Researcher: The target is the curli assembly protein CsgC from Oceanospirillales.

Target sequence: MLLMTVLASSAIADELVVKPASTFEQLIVSVAYQGRKIHKARIIVRSENGLTIAEGETTRDGIARLNINSGHTLNISVKTPDGQEDEQVYMHLYQ

Starting nanobody, numbered sequentially along the chain: QVQLVESGGGSVQAGGSLRLSCAASGSTSSIIIMGWFRQAPGKEREGVAALITSDGDTYYANSVKGRFTVSLDNAKNTVYLQMNSLKPEDTALYYCAALVWYRRSSGSYNGFDYWGQGTQVTVSA

Computed backbone of the complex, before any changes:
């Protein structure tokens, strides 16, 4: 029980943390792994239908800035240079 | 975890100015974005301004560009919203929000993790 609780904790499952946020016409994607900001993580943003609508890489501060000029439900895929991957759904609220 | 406390709201006449403050405490070094949001009665909450803490880049809603300025005092862990040339349509409850790197997104509308309780701004004609 204690071992399963520790193994099920977010510490192991959430070592790669991908944080999308909307700042008006920009989608900001923050990428951190094991408490470190990740440079050159590859970001691919797709529509619900799988169409790629934006791509980018994180800068030295672990942030990618992508222009998304309308409201969308997005699939955001991230791959770090060391091969960690994440995929999540995000609703971009354009104002 | 992070706690946010807004202050500086009040009533002013159109054309006036107010400065809102948002004092952050707790794990403040984890904050990636500080944002200001507002909600008028009967309307959806909307973004007003945002600041990226790593480089100080700022972003503004079109309705406030040129009138509002967001800034950060790192020594005080406090974000400000300077509001000039206020209009009656700026009347709203104003919220400070923070997005931190260590929490996974919930898939919510804004993705922001921590919110203040809000401060009222009322602009009379």
């Amino acid at each position: 029980m204690l071992l399963m609780t520790v193994l099920a904790s977010s510490a192991i499952a959430d070592e790669l943390v991908v944080k999308p946020a909307s700042t008006f016409e920009q989608l900001i994607v923050s990428v951190a792994y094991q408490g470190r900001k990740i440079h050159k993580a590859r970001i691919i943003v797709r529509s619900e239908n799988g169409l790629t609508i934006a791509e980018g890489e994180t800068t030295r501060d672990g942030i990618a800035r992508l222009n998304i000029n309308s409201g969308h439900t997005l699939n955001i895929s991230v791959k770090t240079p060391d091969g960690q991957e994440d995929e999540q759904v995000y609703m971009h609220l354009y104002q | 975890q992070v706690q946010l406390v807004e202050s500086g709201g009040g009533s002013v006449q159109a054309g006036g100015s107010l400065r809102l403050s948002c004092a952050a405490s707790g794990s403040t070094s984890s904050i990636i974005i500080m944002g200001w949001f507002r909600q008028a009665p009967g309307k959806e909450r909307e973004g007003v301004a945002a600041l990226i803490t790593s480089d100080g880049d700022t972003y503004y809603a079109n309705s406030v560009k040129g009138r509002f300025t967001v800034s950060l005092d790192n020594a005080k862990n406090t974000v400000y919203l300077q509001m000039n040339s206020l209009k009656p349509e700026d009347t709203a409850l104003y919220y400070c929000a923070a997005l931190v790197w260590y929490r996974r997104s919930s898939g919510s509308y804004n993705g922001f993790d921590y919110w203040g309780q809000g401060t009222q701004v009322t602009v009379s004609a």

Modeller: All structures and binding effects here are computed predictions, not measurements.

Researcher: The first trial makes R103->K and G111->D in the binder's CDR3. Any binding penalty?

Modeller: None; the prediction is a bonus. K103 keeps arginine's backbone hydrogen bond to target K19, while D111 loses glycine's faint contact there. Elsewhere, binder Y59 gains a hydrogen bond to target Q26, binder K65 a salt bridge to E25, and S105 a contact with P20, though R104 loses its bond to the target's L16 backbone. Neither mutation can be credited alone, and both carry forward.

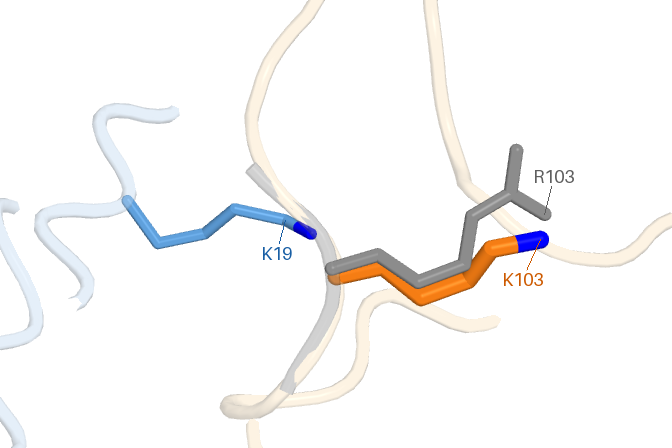
R103->K beside target K19, with the old side chain gray, the new one orange and target residues blue. Dashes in these pictures mark polar contacts in a single prediction; the text goes by what most predictions agree on, which may be fewer bonds.

Researcher: I need a binder at least as good as the running best. Does Y59->W, in CDR2, clear that bar?

Modeller: No, it is predicted to fall far short. Tryptophan still touches target T23 and F24, but trades tyrosine's Q26 contact and hydrogen bond for contacts with I28 and R65. The salt bridges from binder D55 to target R65 and binder K65 to target E25 vanish, suggesting the larger ring disturbs its surroundings.

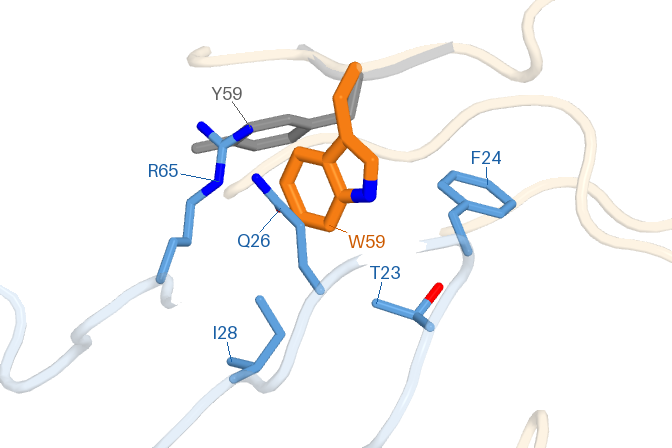
Y59->W near target T23, F24, Q26, I28 and R65, with the old binder laid onto the new pose.

Researcher: Does Y59->L with Y102->W in CDR3 make this a better binder?

Modeller: No, a worse one in the model. Leucine retains only target F24, losing T23 and Q26, while position 102 merely grazes V17 either way. Losing the polar ring at 59 is the likelier cause, though it isn't isolated.

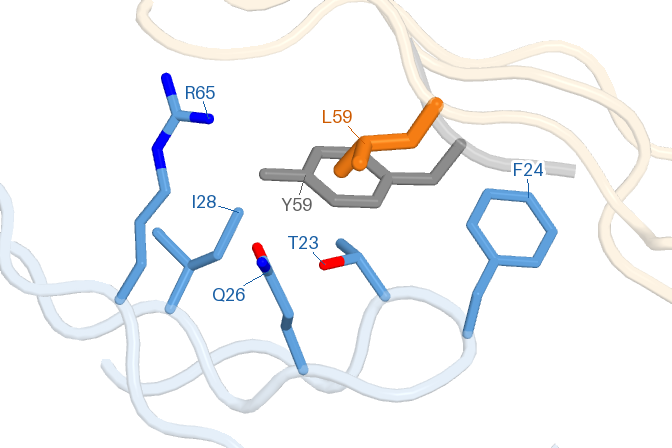
Y59->L near target T23, F24 and Q26.

Researcher: Statement: L99->D with W101->V, both in CDR3, would impair recognition of the target. True?

Modeller: True; predicted recognition is badly impaired, with no reliable docking. L99 normally lies against target K19, and W101 covers A32 and G35. Aspartate might seem suited to lysine, but together these mutations remove much nonpolar surface, which may matter more.

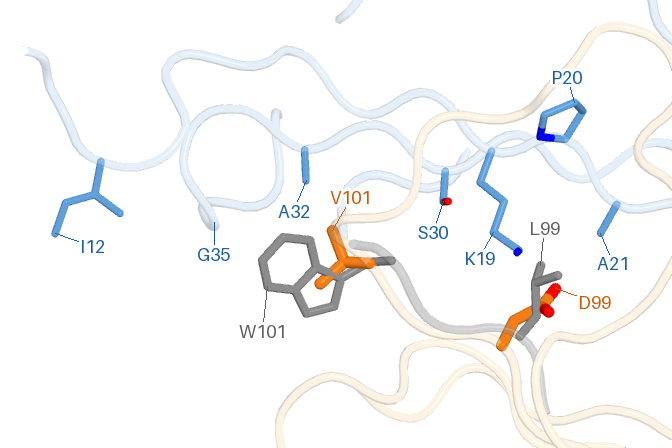
L99->D and W101->V near target K19, A32 and G35.

Researcher: Any binding penalty from V100->Y with W101->L, in the same loop?

Modeller: Yes, a predicted penalty. Y100 preserves valine's backbone hydrogen bond to target K19. L101 still touches A32 but no longer reaches G35, and binder S105 loses target P20.

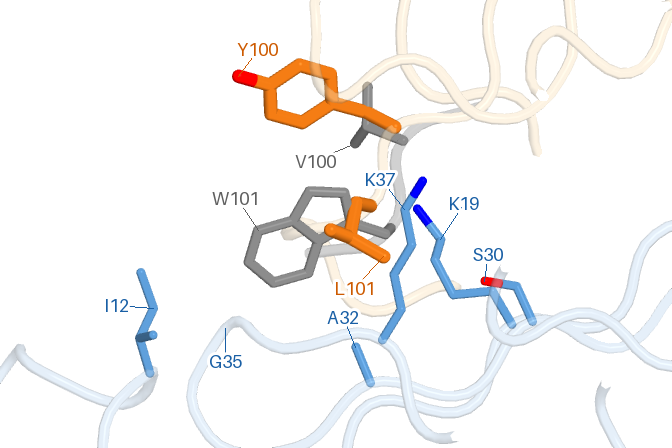
V100->Y and W101->L near target K19, A32 and G35.

Researcher: Does W101->L alone at least match the running best?

Modeller: No, it is computed to fall short, so this mutation suffices for a loss. Leucine touches target A32 and K37 instead of A32 and G35, and binder S105 again loses P20. Tryptophan's broad, flat ring probably covers those small target residues better.

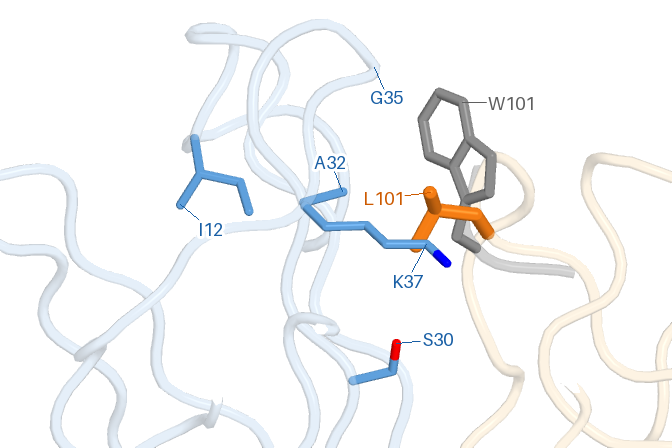
W101->L near target A32, G35 and K37.

Researcher: Does Y59->H, back in CDR2, make this a better binder?

Modeller: Yes, by prediction it does, and it carries forward. Histidine keeps contact with target T23, F24 and Q26, although the Q26 hydrogen bond goes, as does binder D57's salt bridge to target R65. The contacts don't explain the gain. Given the tryptophan and leucine variants, a compact polar ring may simply fit best.

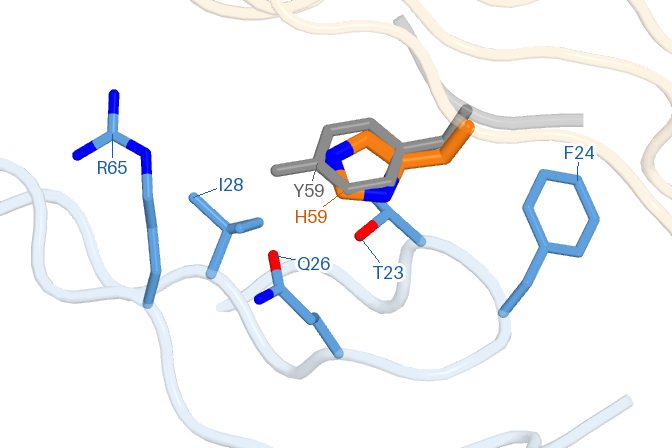
Y59->H near target T23, F24 and Q26.

Researcher: Statement: L99->F with S105->P, in CDR3, would impair recognition. True?

Modeller: True, and severely so in the model. Phenylalanine extends from target K19 to P20 and A21, but proline gives up serine's P20 contact. The binder shifts, separating its S54 from target D61 and its K65 from E25. Either the added bulk or proline's rigid backbone could be responsible.

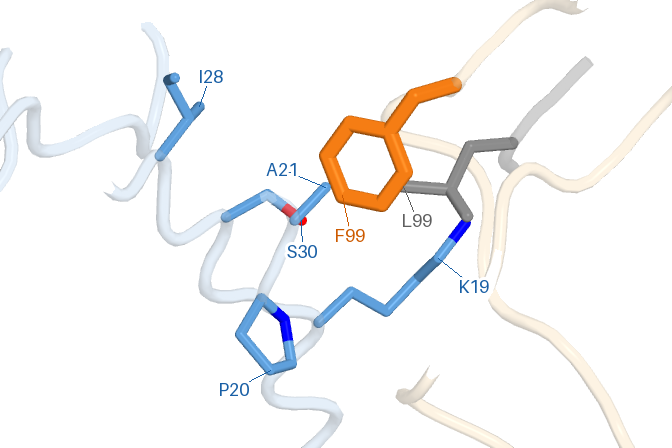
L99->F near target K19, P20 and A21.

Researcher: Any binding penalty from Y102->K with R104->V, also in CDR3?

Modeller: Yes, a large predicted penalty. Y102 only brushes target V17, and R104 brushes E15, L16, K19 and D86. Now V104 rests against K19, and K102 brings a like charge near it. Binder K103 loses its backbone bond to K19 and W101 loses G35, so even lightly contacting residues may help position the loop.

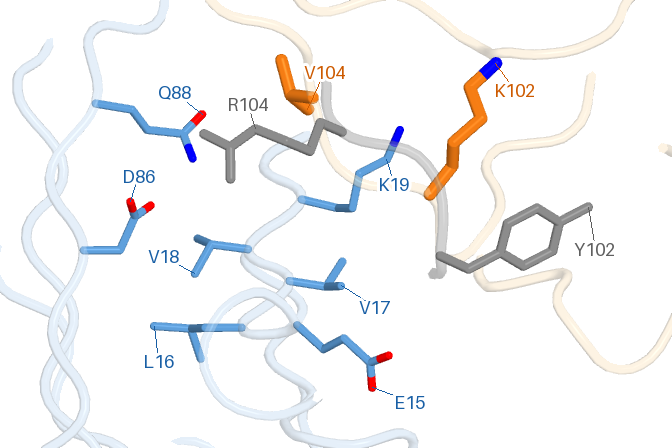
Y102->K and R104->V near target E15, V17, K19 and D86.

Researcher: I want nothing weaker than the running best. Does the CDR3 pair V100->Q and S108->Y clear that bar?

Modeller: No, it is expected to miss by a wide margin. Q100 keeps the backbone bond to target K19. Position 108 goes from skimming Y90 and M91 to skimming only Y90, and binder Y109 loses its backbone bond to Y90. Tyrosine may crowd that strand, but glutamine could also contribute.

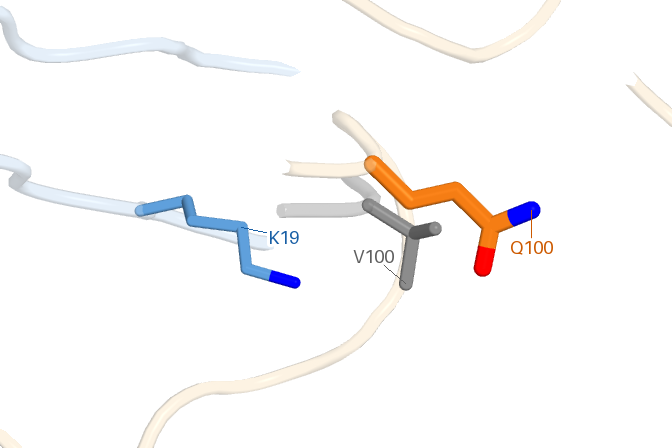
V100->Q beside target K19.

Researcher: Does S54->V in CDR2, with S105->A in CDR3, make a better binder?

Modeller: No, the prediction is a worse one. A105 still touches target P20. V54 still touches target D61 but cannot supply serine's hydrogen bond, and a nonpolar group beside that carboxylate plausibly costs something.

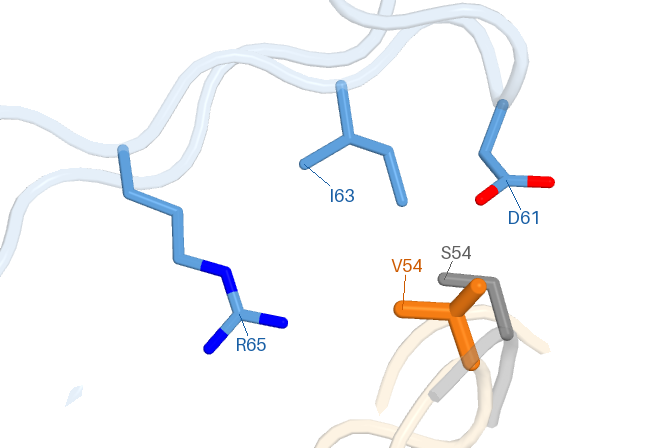
S54->V near target D61, I63 and R65.

Researcher: Statement: Y102->R with S105->T, in CDR3, would impair recognition. True?

Modeller: True; modelled recognition suffers greatly, and no dependable pose emerges. The original residues skim target V17 and touch P20, respectively. Both variants with a positive charge at 102 fare badly, perhaps through repulsion from target K19, but each includes another mutation.

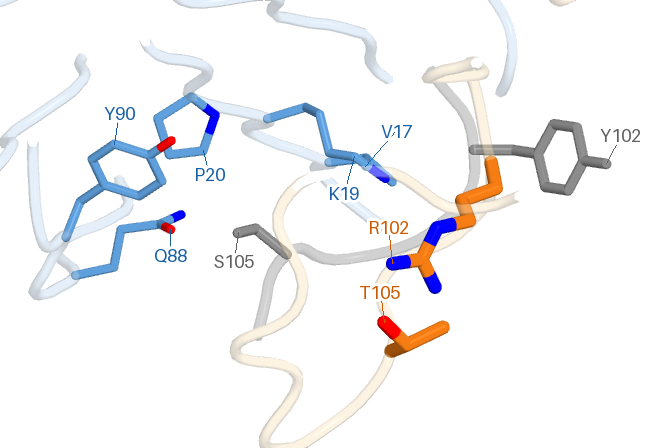
Y102->R and S105->T near target V17, K19 and P20, with the variant laid onto the earlier design's pose.

Researcher: Any binding penalty from I33->M in CDR1 with L99->R in CDR3?

Modeller: Yes, a heavy predicted one, with no trustworthy placement of the binder. I33 normally meets target I28, and L99 meets K19. Methionine is more flexible than isoleucine, and arginine would put positive charge beside lysine. Either could hurt.

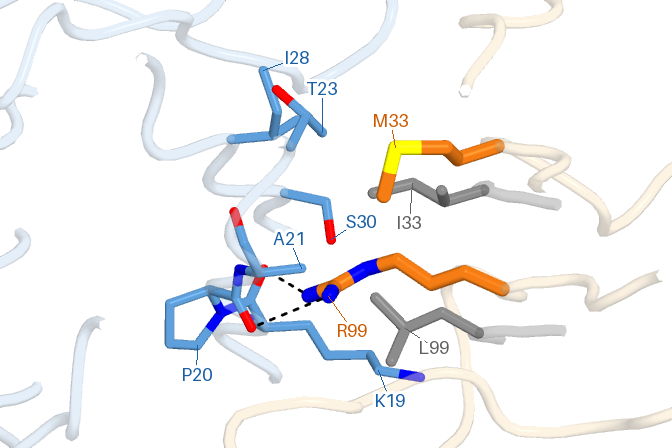
I33->M and L99->R near target K19 and I28.

Researcher: Does S54->G in CDR2, with Y109->H in CDR3, reach the level of the running best?

Modeller: No, it is predicted to land far below. Glycine loses serine's hold on target D61. Y109 makes backbone hydrogen bonds with target Y90 and M91 and leans on L93, whereas histidine only grazes Y90 and M91. Separate attachment points weaken together, so the blame can't be divided.

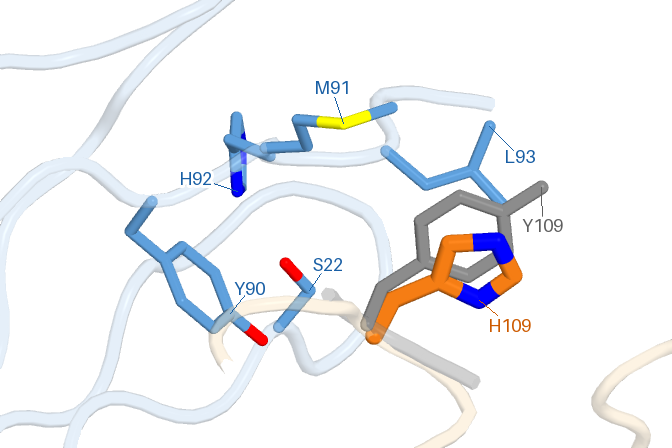
Y109->H near target Y90, M91 and L93.

Researcher: Does I33->S in CDR1, with Y109->D in CDR3, make a better binder?

Modeller: No, a far worse one by prediction, without a credible bound arrangement. Small polar and charged side chains replace those that meet target I28 and L93, and they probably cover such nonpolar surfaces poorly.

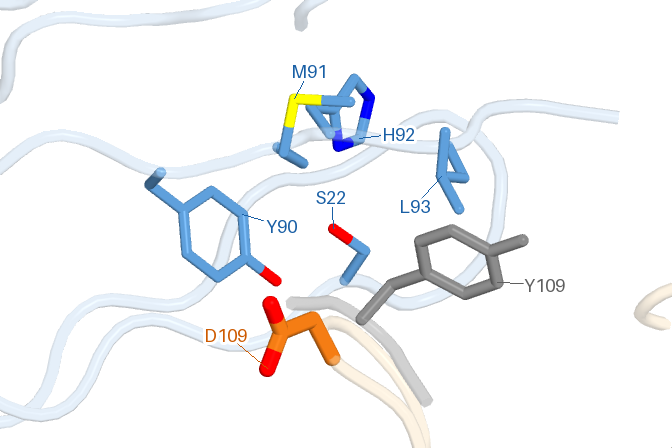
Y109->D near target Y90, M91 and L93.

Researcher: Statement: K103->W, in CDR3, would impair recognition. True?

Modeller: True, predicted recognition is impaired. The backbone bond to target K19 survives, and binder D57 even regains its salt bridge to target R65. The contacts leave this loss unexplained.

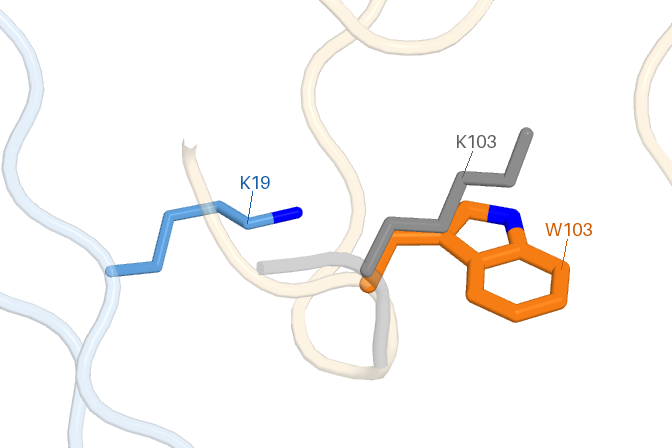
K103->W beside target K19.

Researcher: Any binding penalty from G107->Y, further along CDR3?

Modeller: None predicted, and no bonus either. Tyrosine keeps glycine's main-chain hydrogen bond with target M91, so the backbone appears to do the work here. The running best keeps glycine.

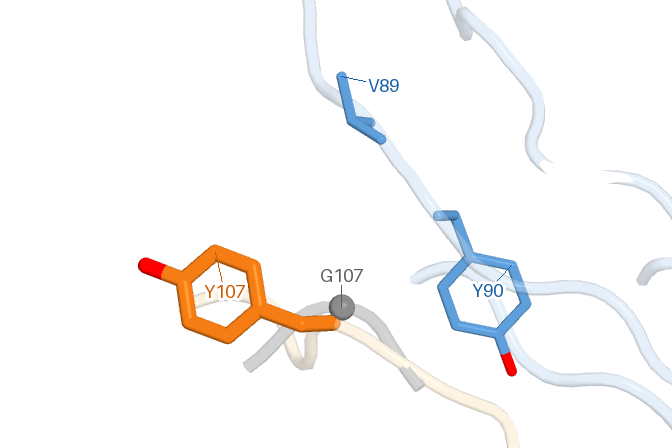
G107->Y near target V89 and Y90.

Researcher: I need at least the running best's performance. Does A50->L with D57->N, in CDR2, clear that bar?

Modeller: Yes, and it is predicted to surpass it, so both carry forward. Alanine touches only target T23, while leucine also reaches F24. Position 57 has no steady contact before or after. Binder N62 gains a backbone bond to target Q95, though I52 loses I28 and H59 loses Q26. Fuller nonpolar contact with F24 is a plausible, but not isolated, cause.

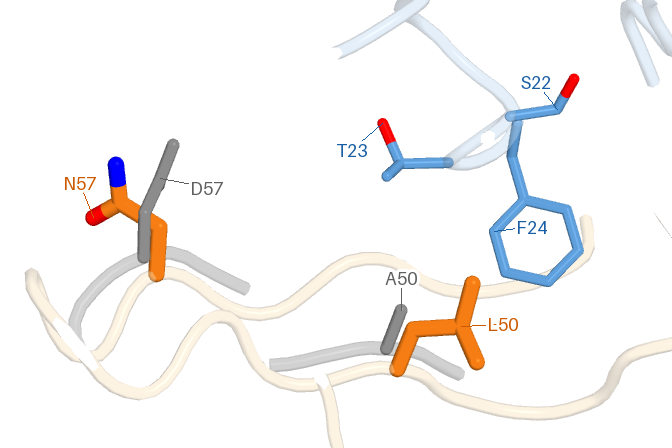
A50->L and D57->N near target S22, T23 and F24.

Researcher: Does D55->H in CDR2, with Y109->R in CDR3, make a better binder?

Modeller: No, a much worse one in the model. Histidine removes the like charge near target D61 but sacrifices the salt bridge to target R65. R109 still touches L93, yet its backbone bonds to Y90 and M91 disappear, along with binder G107's bond to M91. Either loss could matter.

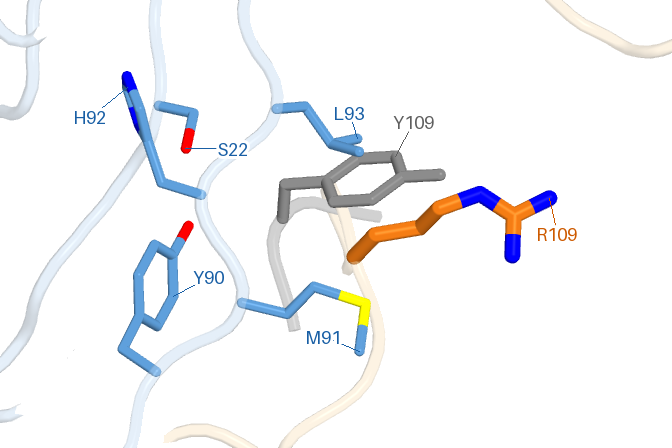
Y109->R near target Y90, M91 and L93.

Researcher: Which design is best overall?

Modeller: The one combining A50->L, D57->N, Y59->H, R103->K and G111->D. It is predicted to bind far better than the starting nanobody, with a confidently modelled interface.

Final sequence: QVQLVESGGGSVQAGGSLRLSCAASGSTSSIIIMGWFRQAPGKEREGVALLITSDGNTHYANSVKGRFTVSLDNAKNTVYLQMNSLKPEDTALYYCAALVWYKRSSGSYNDFDYWGQGTQVTVSA

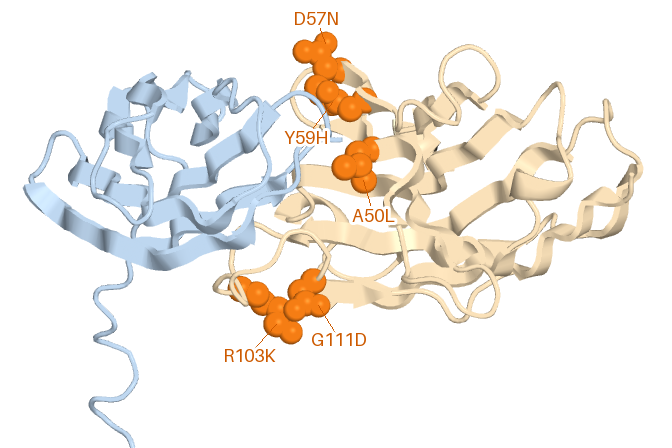
The final complex, with the target pale blue, the binder pale orange and side chains that differ from the start as orange spheres.

Researcher: What does this target want from a binder?

Modeller: Around target T23 and F24, the predictions favor a fuller nonpolar side chain at binder position 50 and a compact polar ring at 59. In the final model, L50 and H59 both touch those residues, and H59 hydrogen-bonds to the T23 backbone and to E25. Framework residues add support: A61 touches target F24, N62 bonds to Q95, and K65 pairs with E25. Nearby, the favored designs keep nonpolar I33 against target I28, S54's hydroxyl for D61, and acidic D55 for target R65.

In CDR3, target K19 is met by nonpolar L99, acidic D113 and the backbones of V100 and K103. The predictions favor broad W101 over target A32 and G35, small S105 at P20, and Y109 against L93, with the backbones of 107 and 109 bonded to the target's Y90–M91 strand.

They argue against shrinking W101 or placing tryptophan at 59 or 103. From paired mutations only, they also caution against charge at 99, positive charge at 102, and replacing S54 or Y109. A backbone contact doesn't guarantee a free choice of side chain: 107 tolerates a large ring in the model, while 103 does not.